# A nanobody against a Treponema Rrf2 family protein, read side chain by side chain

The target is an Rrf2 family protein from Treponema; the sequence shown may be a single domain of it.

Target sequence: MKISTRGKYALRFMFYMAEHGKDGFIALKDVSDYENISLKYLEQIAALLSKAGLLVSVRGPQGGYKLAKSPDRYTALDIIRVTEGDLSPVAETAGDGEKESDRIINEVLWKGLKTAVDDFLGSVTLEDLVNKSKTMEDFVYMI

Starting nanobody, numbered sequentially along the chain: EVQLVESGGGLVQAGGSLRLSCVASGITIGDNNMAWYRQPPGNERDWVATITAVFTYYADSVKGRFTVSRDNAKNTLYLQMNSLEPEDTATYYCWDRTNKIWGQGTLVTVSS

Co-folded model of the target and the binder:
């Protein structure tokens, strides 16, 4: 199970949107400059997220993107599902499930691991990530 | 007082179906992050299904057999359970992750 660069950048993009999106639509160039992600790549990611209903967009010179819902309504699993699909801990191979040992290991170990990962990612909201950033920021002020 | 109350559990034969309900009072469930968990006898509580504002998700052991949904007019979360197996025997709990509230549970027993 490996999250692609697209998944990582989608999370950073959504994080930026949650931190900076209160004042209306955000131009992708602003995200590109701040996060150091190419504009072309952000356009691809934004299209996926918008098609899935996680972002709303407006065309034109005053246009851009914003979150479709408040940050507490998005989970890390929602964002990762859009970019990565349904991830498996192990690759499928020819002959999968033919041996009893393979069936038992799959049922007990691989399905269990996938379940634990999906449960965890579904428990972390975009707001949780933003709040953690504020906590770290407050700590720096205290020192 | 804020509560989640599950119902619809009971005894059912293998291959049968049940629909569980989780009625919320004192809060509106809306598009909250909600989940179903189950606790088999003598075991830990296991994740079953999640519904977010965007998608639904299932543990592999129930995928294709169980469906999570909600009816906001009734302020109710549902779990439709089809093709039940003895391994599905457990107490089923509703969890509102947004408000961090557990229901009291409803017992499902699947006999062979």
């Amino acid at each position: 199970m490996k999250i692609s660069t697209r998944g990582k950048y989608a999370l950073r993009f959504m994080f930026y949107m949650a931190e900076h999106g209160k004042d209306g639509f955000i131009a992708l160039k602003d995200v590109s400059d701040y996060e150091n992600i190419s504009l072309k790549y952000l356009e691809q990611i934004a299209a996926l997220l918008s098609k899935a209903g996680l972002l709303v967009s407006v065309r034109g010179p005053q246009g851009g993107y914003k979150l479709a819902k408040s940050p507490d309504r998005y989970t890390a699993l929602d964002i990762i599902r859009v970019t990565e699909g349904d991830l498996s801990p192990v690759a499928e191979t020819a002959g999968d499930g033919e041996k009893e040992s393979d069936r038992i290991i799959n049922e007990v170990l691989w399905k269990g691991l996938k379940t634990a990962v999906d449960d965890f990612l579904g428990s972390v909201t975009l707001e949780d990530l933003v709040n953690k950033s504020k906590t770290m920021e407050d700590f720096v002020y205290m020192i | 007082e804020v509560q989640l109350v599950e119902s619809g559990g009971g005894l059912v034969q293998a291959g049968g179906s049940l629909r569980l309900s989780c009625v919320a009072s004192g809060i509106t469930i809306g598009d909250n992050n909600m989940a179903w968990y189950r606790q088999p006898p003598g075991n830990e509580r296991d994740w079953v299904a999640t519904i977010t504002a965007v998608f639904t998700y299932y543990a592999d052991s129930v995928k294709g057999r169980f469906t999570v949904s909600r009816d906001n007019a009734k302020n109710t979360l549902y779990l439709q359970m089809n093709s039940l197996e003895p391994e599905d025997t457990a107490t089923y709990y509703c969890w509102d992750r947004t408000n961090k509230i557990w229901g009291q549970g409803t017992l499902v027993t699947v006999s062979s």

Every structure and every outcome described here is a model's prediction; none of it has been measured in an experiment.

## CDR3 beside Asp119, Gly122 and Ser123

The first trial is R97Q, in CDR3. In the starting design, binder Arg97 forms a salt bridge with target Asp119 and lies against Gly122 and Ser123, all three on a helix of the target. The replacement keeps a fairly long polar side chain but removes its positive charge.

R97Q is expected to strengthen the complex with the target, and it becomes the current lead. The salt bridge to Asp119 is gone. In its place, the Gln97 side chain hydrogen-bonds to the backbone of Gly122 and Ser123 while still resting on Ser123. Elsewhere, binder Asp60 loses its salt bridge with target Lys114 and gains a hydrogen bond from its own backbone to Thr115. A likely reading is that a neutral side chain able to hydrogen-bond suits this exposed backbone better than a charged one, although the contacts alone do not show why that outweighs a lost salt bridge.

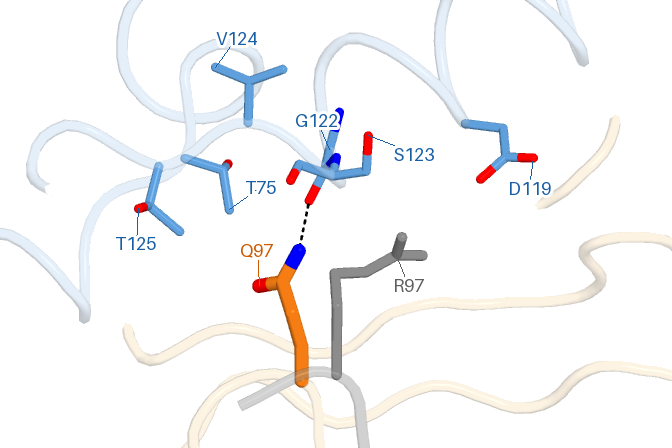
Close-up of R97Q, with the old side chain in gray, the new one in orange and the target's residues, including Asp119, Gly122 and Ser123, in blue. The close-ups each come from a single predicted structure, whose polar contacts are dashed; the text counts only contacts that most of the models share.

## The tip of CDR2 over Leu54 and Asp78

The next trial moves to CDR2 with V54I. In the current lead, binder Val54 makes a greasy contact with target Leu54, which sits in a loop. Isoleucine has the same character and one more carbon.

In the V54I variant, the binder's hold on the target is predicted to be stronger, so the replacement is carried forward. Ile54 touches Leu54, Tyr74 and Asp78, while the backbone hydrogen bond from Asp60 to Thr115 disappears. The gain probably comes from the extra bulk, which lets the side chain cover more of the target.

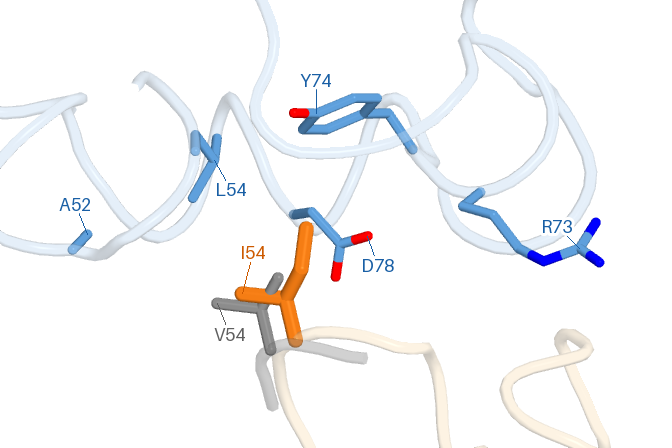
Close-up of V54I, drawn with target residues Leu54, Tyr74 and Asp78 among its surroundings.

The neighboring position comes next, with F55D. Binder Phe55 lays its ring against target Asp78 and Val82, which lie on one helix. The replacement exchanges that ring for a short, negatively charged side chain.

In silico, F55D should lower affinity for the target by a wide margin, and the current lead stays as it is. The model gives no pose reliable enough to read new contacts from. A plausible cause is charge: a carboxylate at this position would be close to the like-charged Asp78.

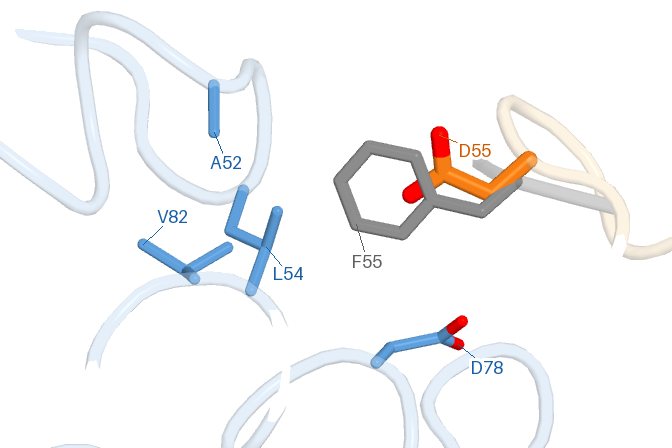
Close-up of F55D, with the variant laid onto the earlier design's pose, near target residues Leu54, Asp78 and Val82.

F55E tests the same position again, starting from the same phenylalanine and its contacts with Asp78 and Val82. Glutamate carries the same charge as aspartate on a longer side chain.

For binding to the target, F55E is predicted to be strongly harmful, and it is set aside. Glu55 keeps only a marginal contact with Asp78 and none with Val82, and binder Tyr57 loses its hydrogen bond to the backbone of Asp78. The extra reach does not rescue the acid, which fits the idea that negative charge is unwelcome next to Asp78.

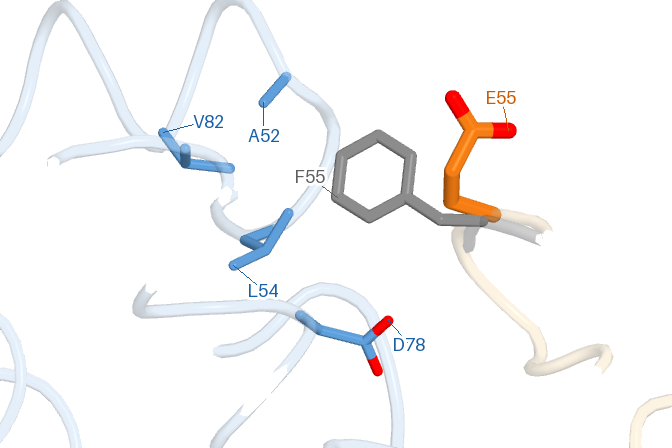
Close-up of F55E, with target residues Leu54, Asp78 and Val82 in view.

## Thr52 and its hydrogen bond to Asp78

Trial 5 is T52L. Binder Thr52, also in CDR2, hydrogen-bonds to target Asp78 and sits against it. Leucine is larger and entirely nonpolar.

There is reason to expect that T52L makes binding to the target much weaker, so the current lead is kept. No trustworthy pose emerges for the variant. The simplest inference is that leucine cannot replace the lost hydrogen bond to Asp78.

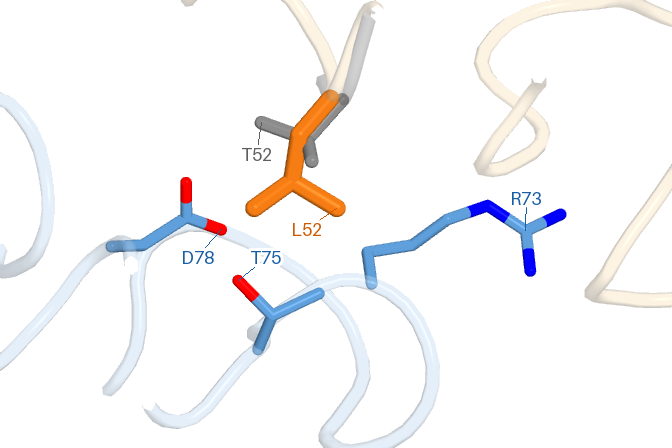
Close-up of T52L, with the variant laid onto the earlier design's pose, near target residues Arg73, Thr75 and Asp78.

T52A asks a related question of the same contacts with Asp78. Alanine also lacks the hydroxyl, but it is smaller than threonine rather than larger.

Under T52A, the interface with the target is predicted to become far weaker, and the replacement is not kept. Again the modelled pose is too uncertain to interpret. Since both a larger and a smaller nonpolar side chain fail here, the missing hydroxyl is a better candidate than size alone.

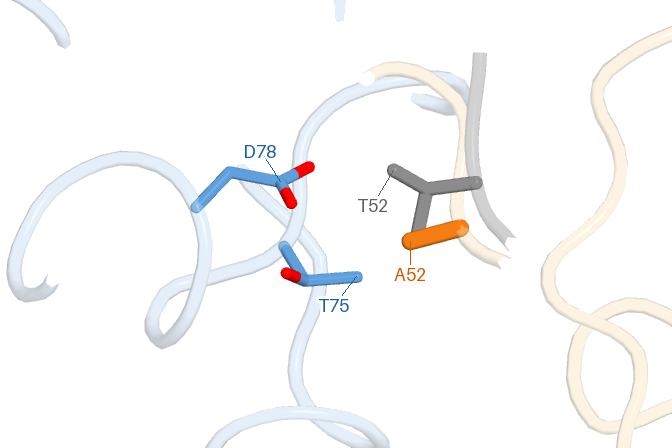
Close-up of T52A, with target residues Thr75 and Asp78.

## Positions 55 and 53, on either side of Ile54

Trial 7 returns to Phe55, still in contact with target Asp78 and Val82, with F55N. Asparagine is about the size of aspartate but carries no charge, so it helps to separate the two effects.

F55N is expected to weaken the complex with the target severely, and the current lead remains in place. The variant has no dependable pose. Charge therefore cannot be the whole story at this position; a small polar side chain probably also fails to replace the ring's nonpolar surface.

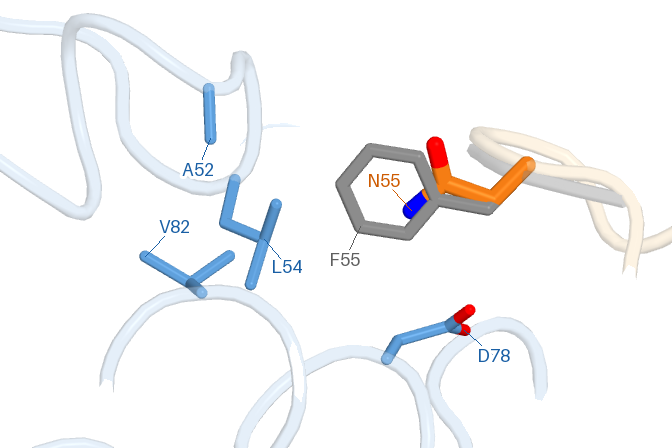
Close-up of F55N, with target residues Leu54, Asp78 and Val82 nearby.

Trial 8 is A53W. Binder Ala53 makes one small contact, with the side chain of target Lys69 in a loop. Tryptophan puts the largest natural side chain in its place.

In the A53W variant, the binder's hold on the target is predicted to be much stronger, and this design becomes the current lead. Trp53 spreads over Leu54, Ala68, Lys69, Arg73 and Tyr74, and its side chain hydrogen-bonds to the backbone of Arg73. There are costs nearby: Ile54 gives up Tyr74 and Asp78 but gains Gly53, and Gln97 no longer rests on Ser123. The likely reason for the net gain is the broad aromatic surface, which covers a patch that alanine leaves mostly open.

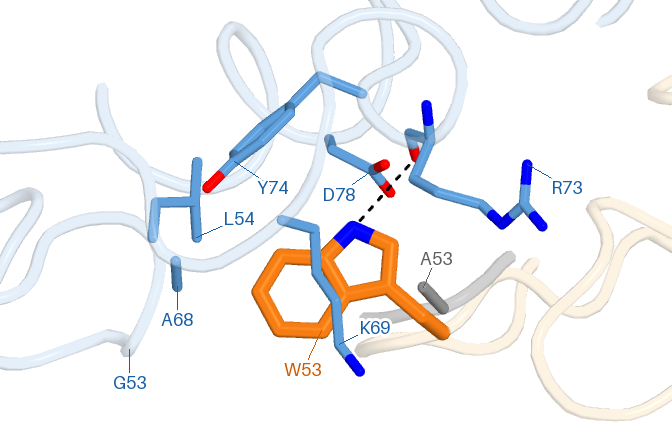
Close-up of A53W, with target residues Leu54, Ala68, Lys69, Arg73 and Tyr74 around the new side chain.

Trial 9 is F55Y. In the current lead, Phe55 touches target Leu54 as well as Asp78 and Val82. Tyrosine keeps the ring and adds a hydroxyl.

In silico, F55Y should not alter affinity for the target, and the current lead keeps its phenylalanine. Tyr55 stays against Asp78 and Val82, exchanging Leu54 for Arg81. Retaining the aromatic ring appears to be enough to hold the interface steady.

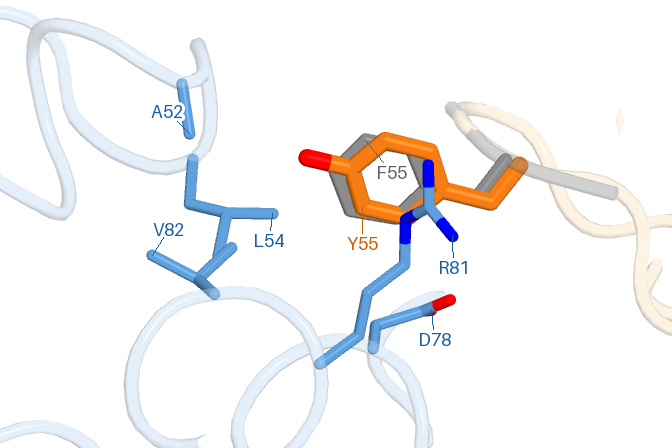
Close-up of F55Y, with target residues Leu54, Asp78, Arg81 and Val82.

## The same CDR2 contacts, with subtler changes

Trial 10, T52V, is the closest comparison at position 52. Thr52 still hydrogen-bonds to target Asp78 and rests on it. Valine has nearly the same shape as threonine, with a methyl group where the hydroxyl was.

For binding to the target, T52V is predicted to be very harmful, and it is not carried forward. No confident set of contacts can be read for Val52. With shape nearly preserved, the loss points to the hydroxyl and its hydrogen bond to Asp78.

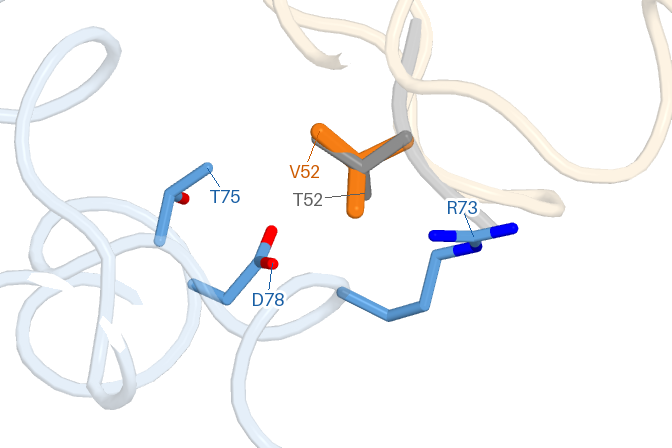
Close-up of T52V, with the variant laid onto the earlier design's pose, near target residues Arg73, Thr75 and Asp78.

F55I then tests whether any greasy side chain will serve where Phe55 meets target Leu54, Asp78 and Val82. Isoleucine is nonpolar but branched, and has no ring.

There is reason to expect that F55I makes binding to the target far weaker, so Phe55 stays. Ile55 has only a slight contact with Arg81. Other contacts shift too: Tyr37 no longer rests on Asp119, Ile54 leaves Gly53, and Asp60 leaves Lys114 but gains a backbone hydrogen bond to Thr115. Nonpolar character alone seems insufficient, probably because isoleucine lacks the broad, flat face of a ring.

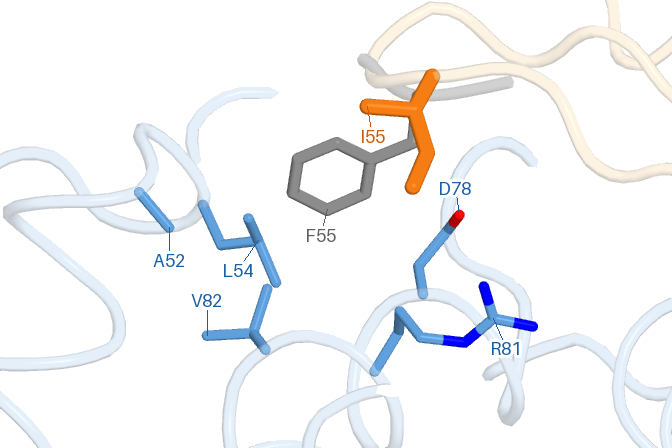
Close-up of F55I, with target residues Leu54, Asp78, Arg81 and Val82.

## The end of CDR2, near Thr115

Trial 12 is A59P. Binder Ala59 has only a faint contact with target Thr115, on a helix. Proline is somewhat larger and stiffens the backbone.

Under A59P, the interface with the target is predicted to become neither stronger nor weaker, and the current lead is unchanged. Pro59 settles more fully against Thr115, Ile54 regains Asp78, and Gln97 regains Ser123. Against that, Tyr57 loses its packing against Asp78, and Asp60 its packing against Lys114. These small gains and losses may simply offset one another.

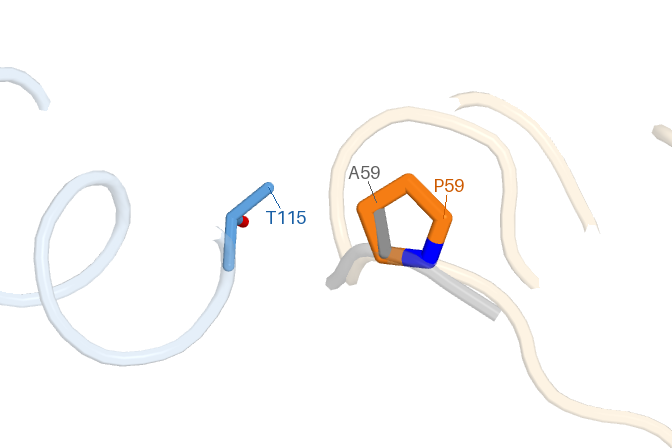
Close-up of A59P, with target residue Thr115.

## CDR1 beside Lys69 and Arg73

Trial 13, D31S, turns to CDR1. Binder Asp31 forms salt bridges with target Lys69 and Arg73. Serine is small and polar but uncharged.

D31S is expected to weaken the complex with the target, and the aspartate is retained. Ser31 only grazes Arg73, and the salt bridge between Asp60 and Lys114 is also lost. The main cause is probably the missing negative charge opposite two positive residues.

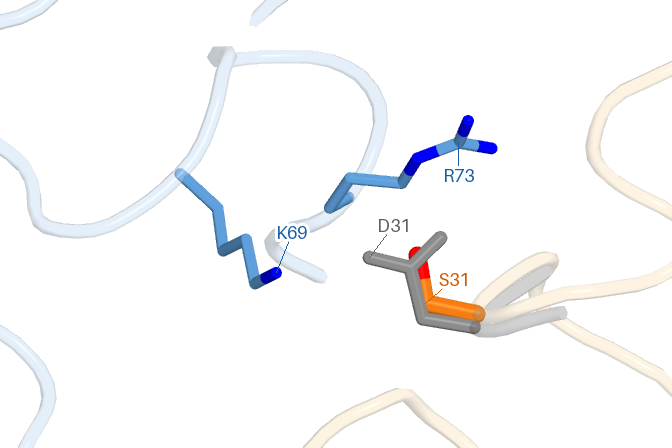
Close-up of D31S, with target residues Lys69 and Arg73.

## CDR2 against the helix of Leu77, Asp78 and Arg81

Trial 14 is Y57H. Binder Tyr57 lies against target Leu77, Asp78 and Arg81, and its side chain hydrogen-bonds to both the side chain and the backbone of Asp78. Histidine is a smaller, more polar ring.

In the Y57H variant, the binder's hold on the target is predicted to be unchanged, and the current lead keeps its tyrosine. His57 still touches Leu77 and Arg81 and keeps one hydrogen bond to Asp78. Around it, Ile54 gains Asp78, Phe55 gains Arg81, and the backbone of Thr56 hydrogen-bonds to Arg81, while Asp60 leaves Lys111. Histidine is apparently still able to do enough of tyrosine's work, with its neighbors perhaps making up the rest.

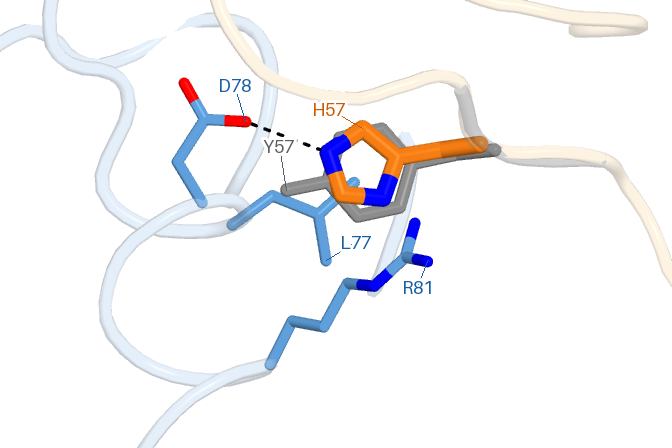
Close-up of Y57H, with target residues Leu77, Asp78 and Arg81.

Trial 15 makes the same kind of exchange at position 55, with F55H. Phe55 contacts target Leu54, Asp78 and Val82, and histidine again offers a smaller, polar ring.

In silico, F55H should lower affinity for the target, and the replacement is dropped. His55 turns its contacts to Arg81, with a hydrogen bond and some packing, and gives up Leu54, Asp78 and Val82; Gln97 regains Ser123. A polar ring is probably a poor substitute for the nonpolar surface that phenylalanine offers here.

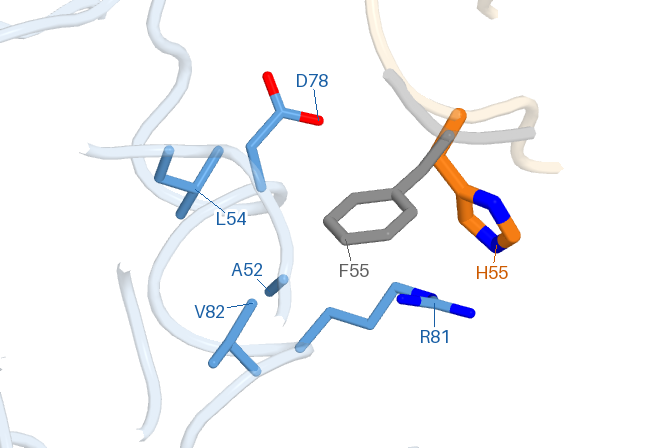
Close-up of F55H, with target residues Leu54, Asp78, Arg81 and Val82.

## The best design as a whole

The best design overall is the one that emerged from trial 8. It combines R97Q + V54I + A53W, and its predicted binding is far stronger than that of the starting nanobody.

Final nanobody: EVQLVESGGGLVQAGGSLRLSCVASGITIGDNNMAWYRQPPGNERDWVATITWIFTYYADSVKGRFTVSRDNAKNTLYLQMNSLEPEDTATYYCWDQTNKIWGQGTLVTVSS

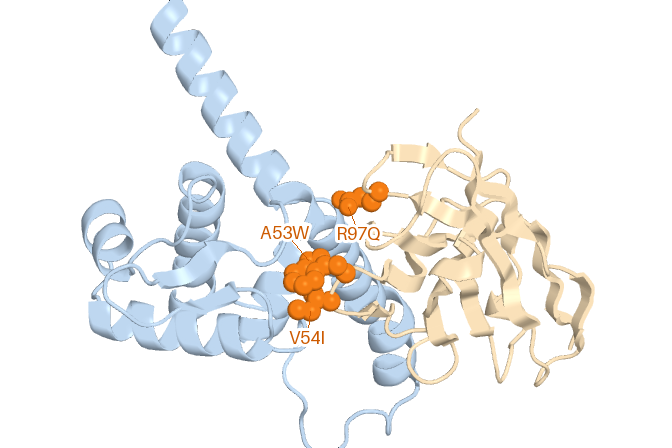
The whole final complex, with the target in pale blue, the binder in pale orange and the side chains that differ from the start shown as orange spheres.

## What this target wants from a binder

The predictions favor a CDR2 that reaches the target with several different kinds of side chain. Position 53 favors a large aromatic: tryptophan brings the largest single gain by covering the patch from Leu54 to Tyr74, though no other large residue is tried there. Position 54 favors isoleucine over valine, a plain gain seen before Trp53 arrives and rearranges its contacts.

Position 55 favors a phenylalanine or tyrosine ring. Histidine is worse, and aspartate, glutamate, asparagine and isoleucine are much worse, so acids, small polar groups and ringless greasy side chains are best avoided. Position 52 favors threonine, apparently for its hydroxyl beside Asp78; leucine, alanine and valine all cost a great deal, while serine remains untested.

In CDR1, position 31 favors a negative charge facing Lys69 and Arg73. In CDR3, glutamine at position 97 is preferred to arginine, so a salt bridge is not automatically the better choice. Positions 57 and 59 look more forgiving, at least toward histidine and proline respectively. Asn32, Tyr37, Trp47, Asp60 and Lys63 also contact the target in the final model, but no trial replaces them, so their importance remains an open question.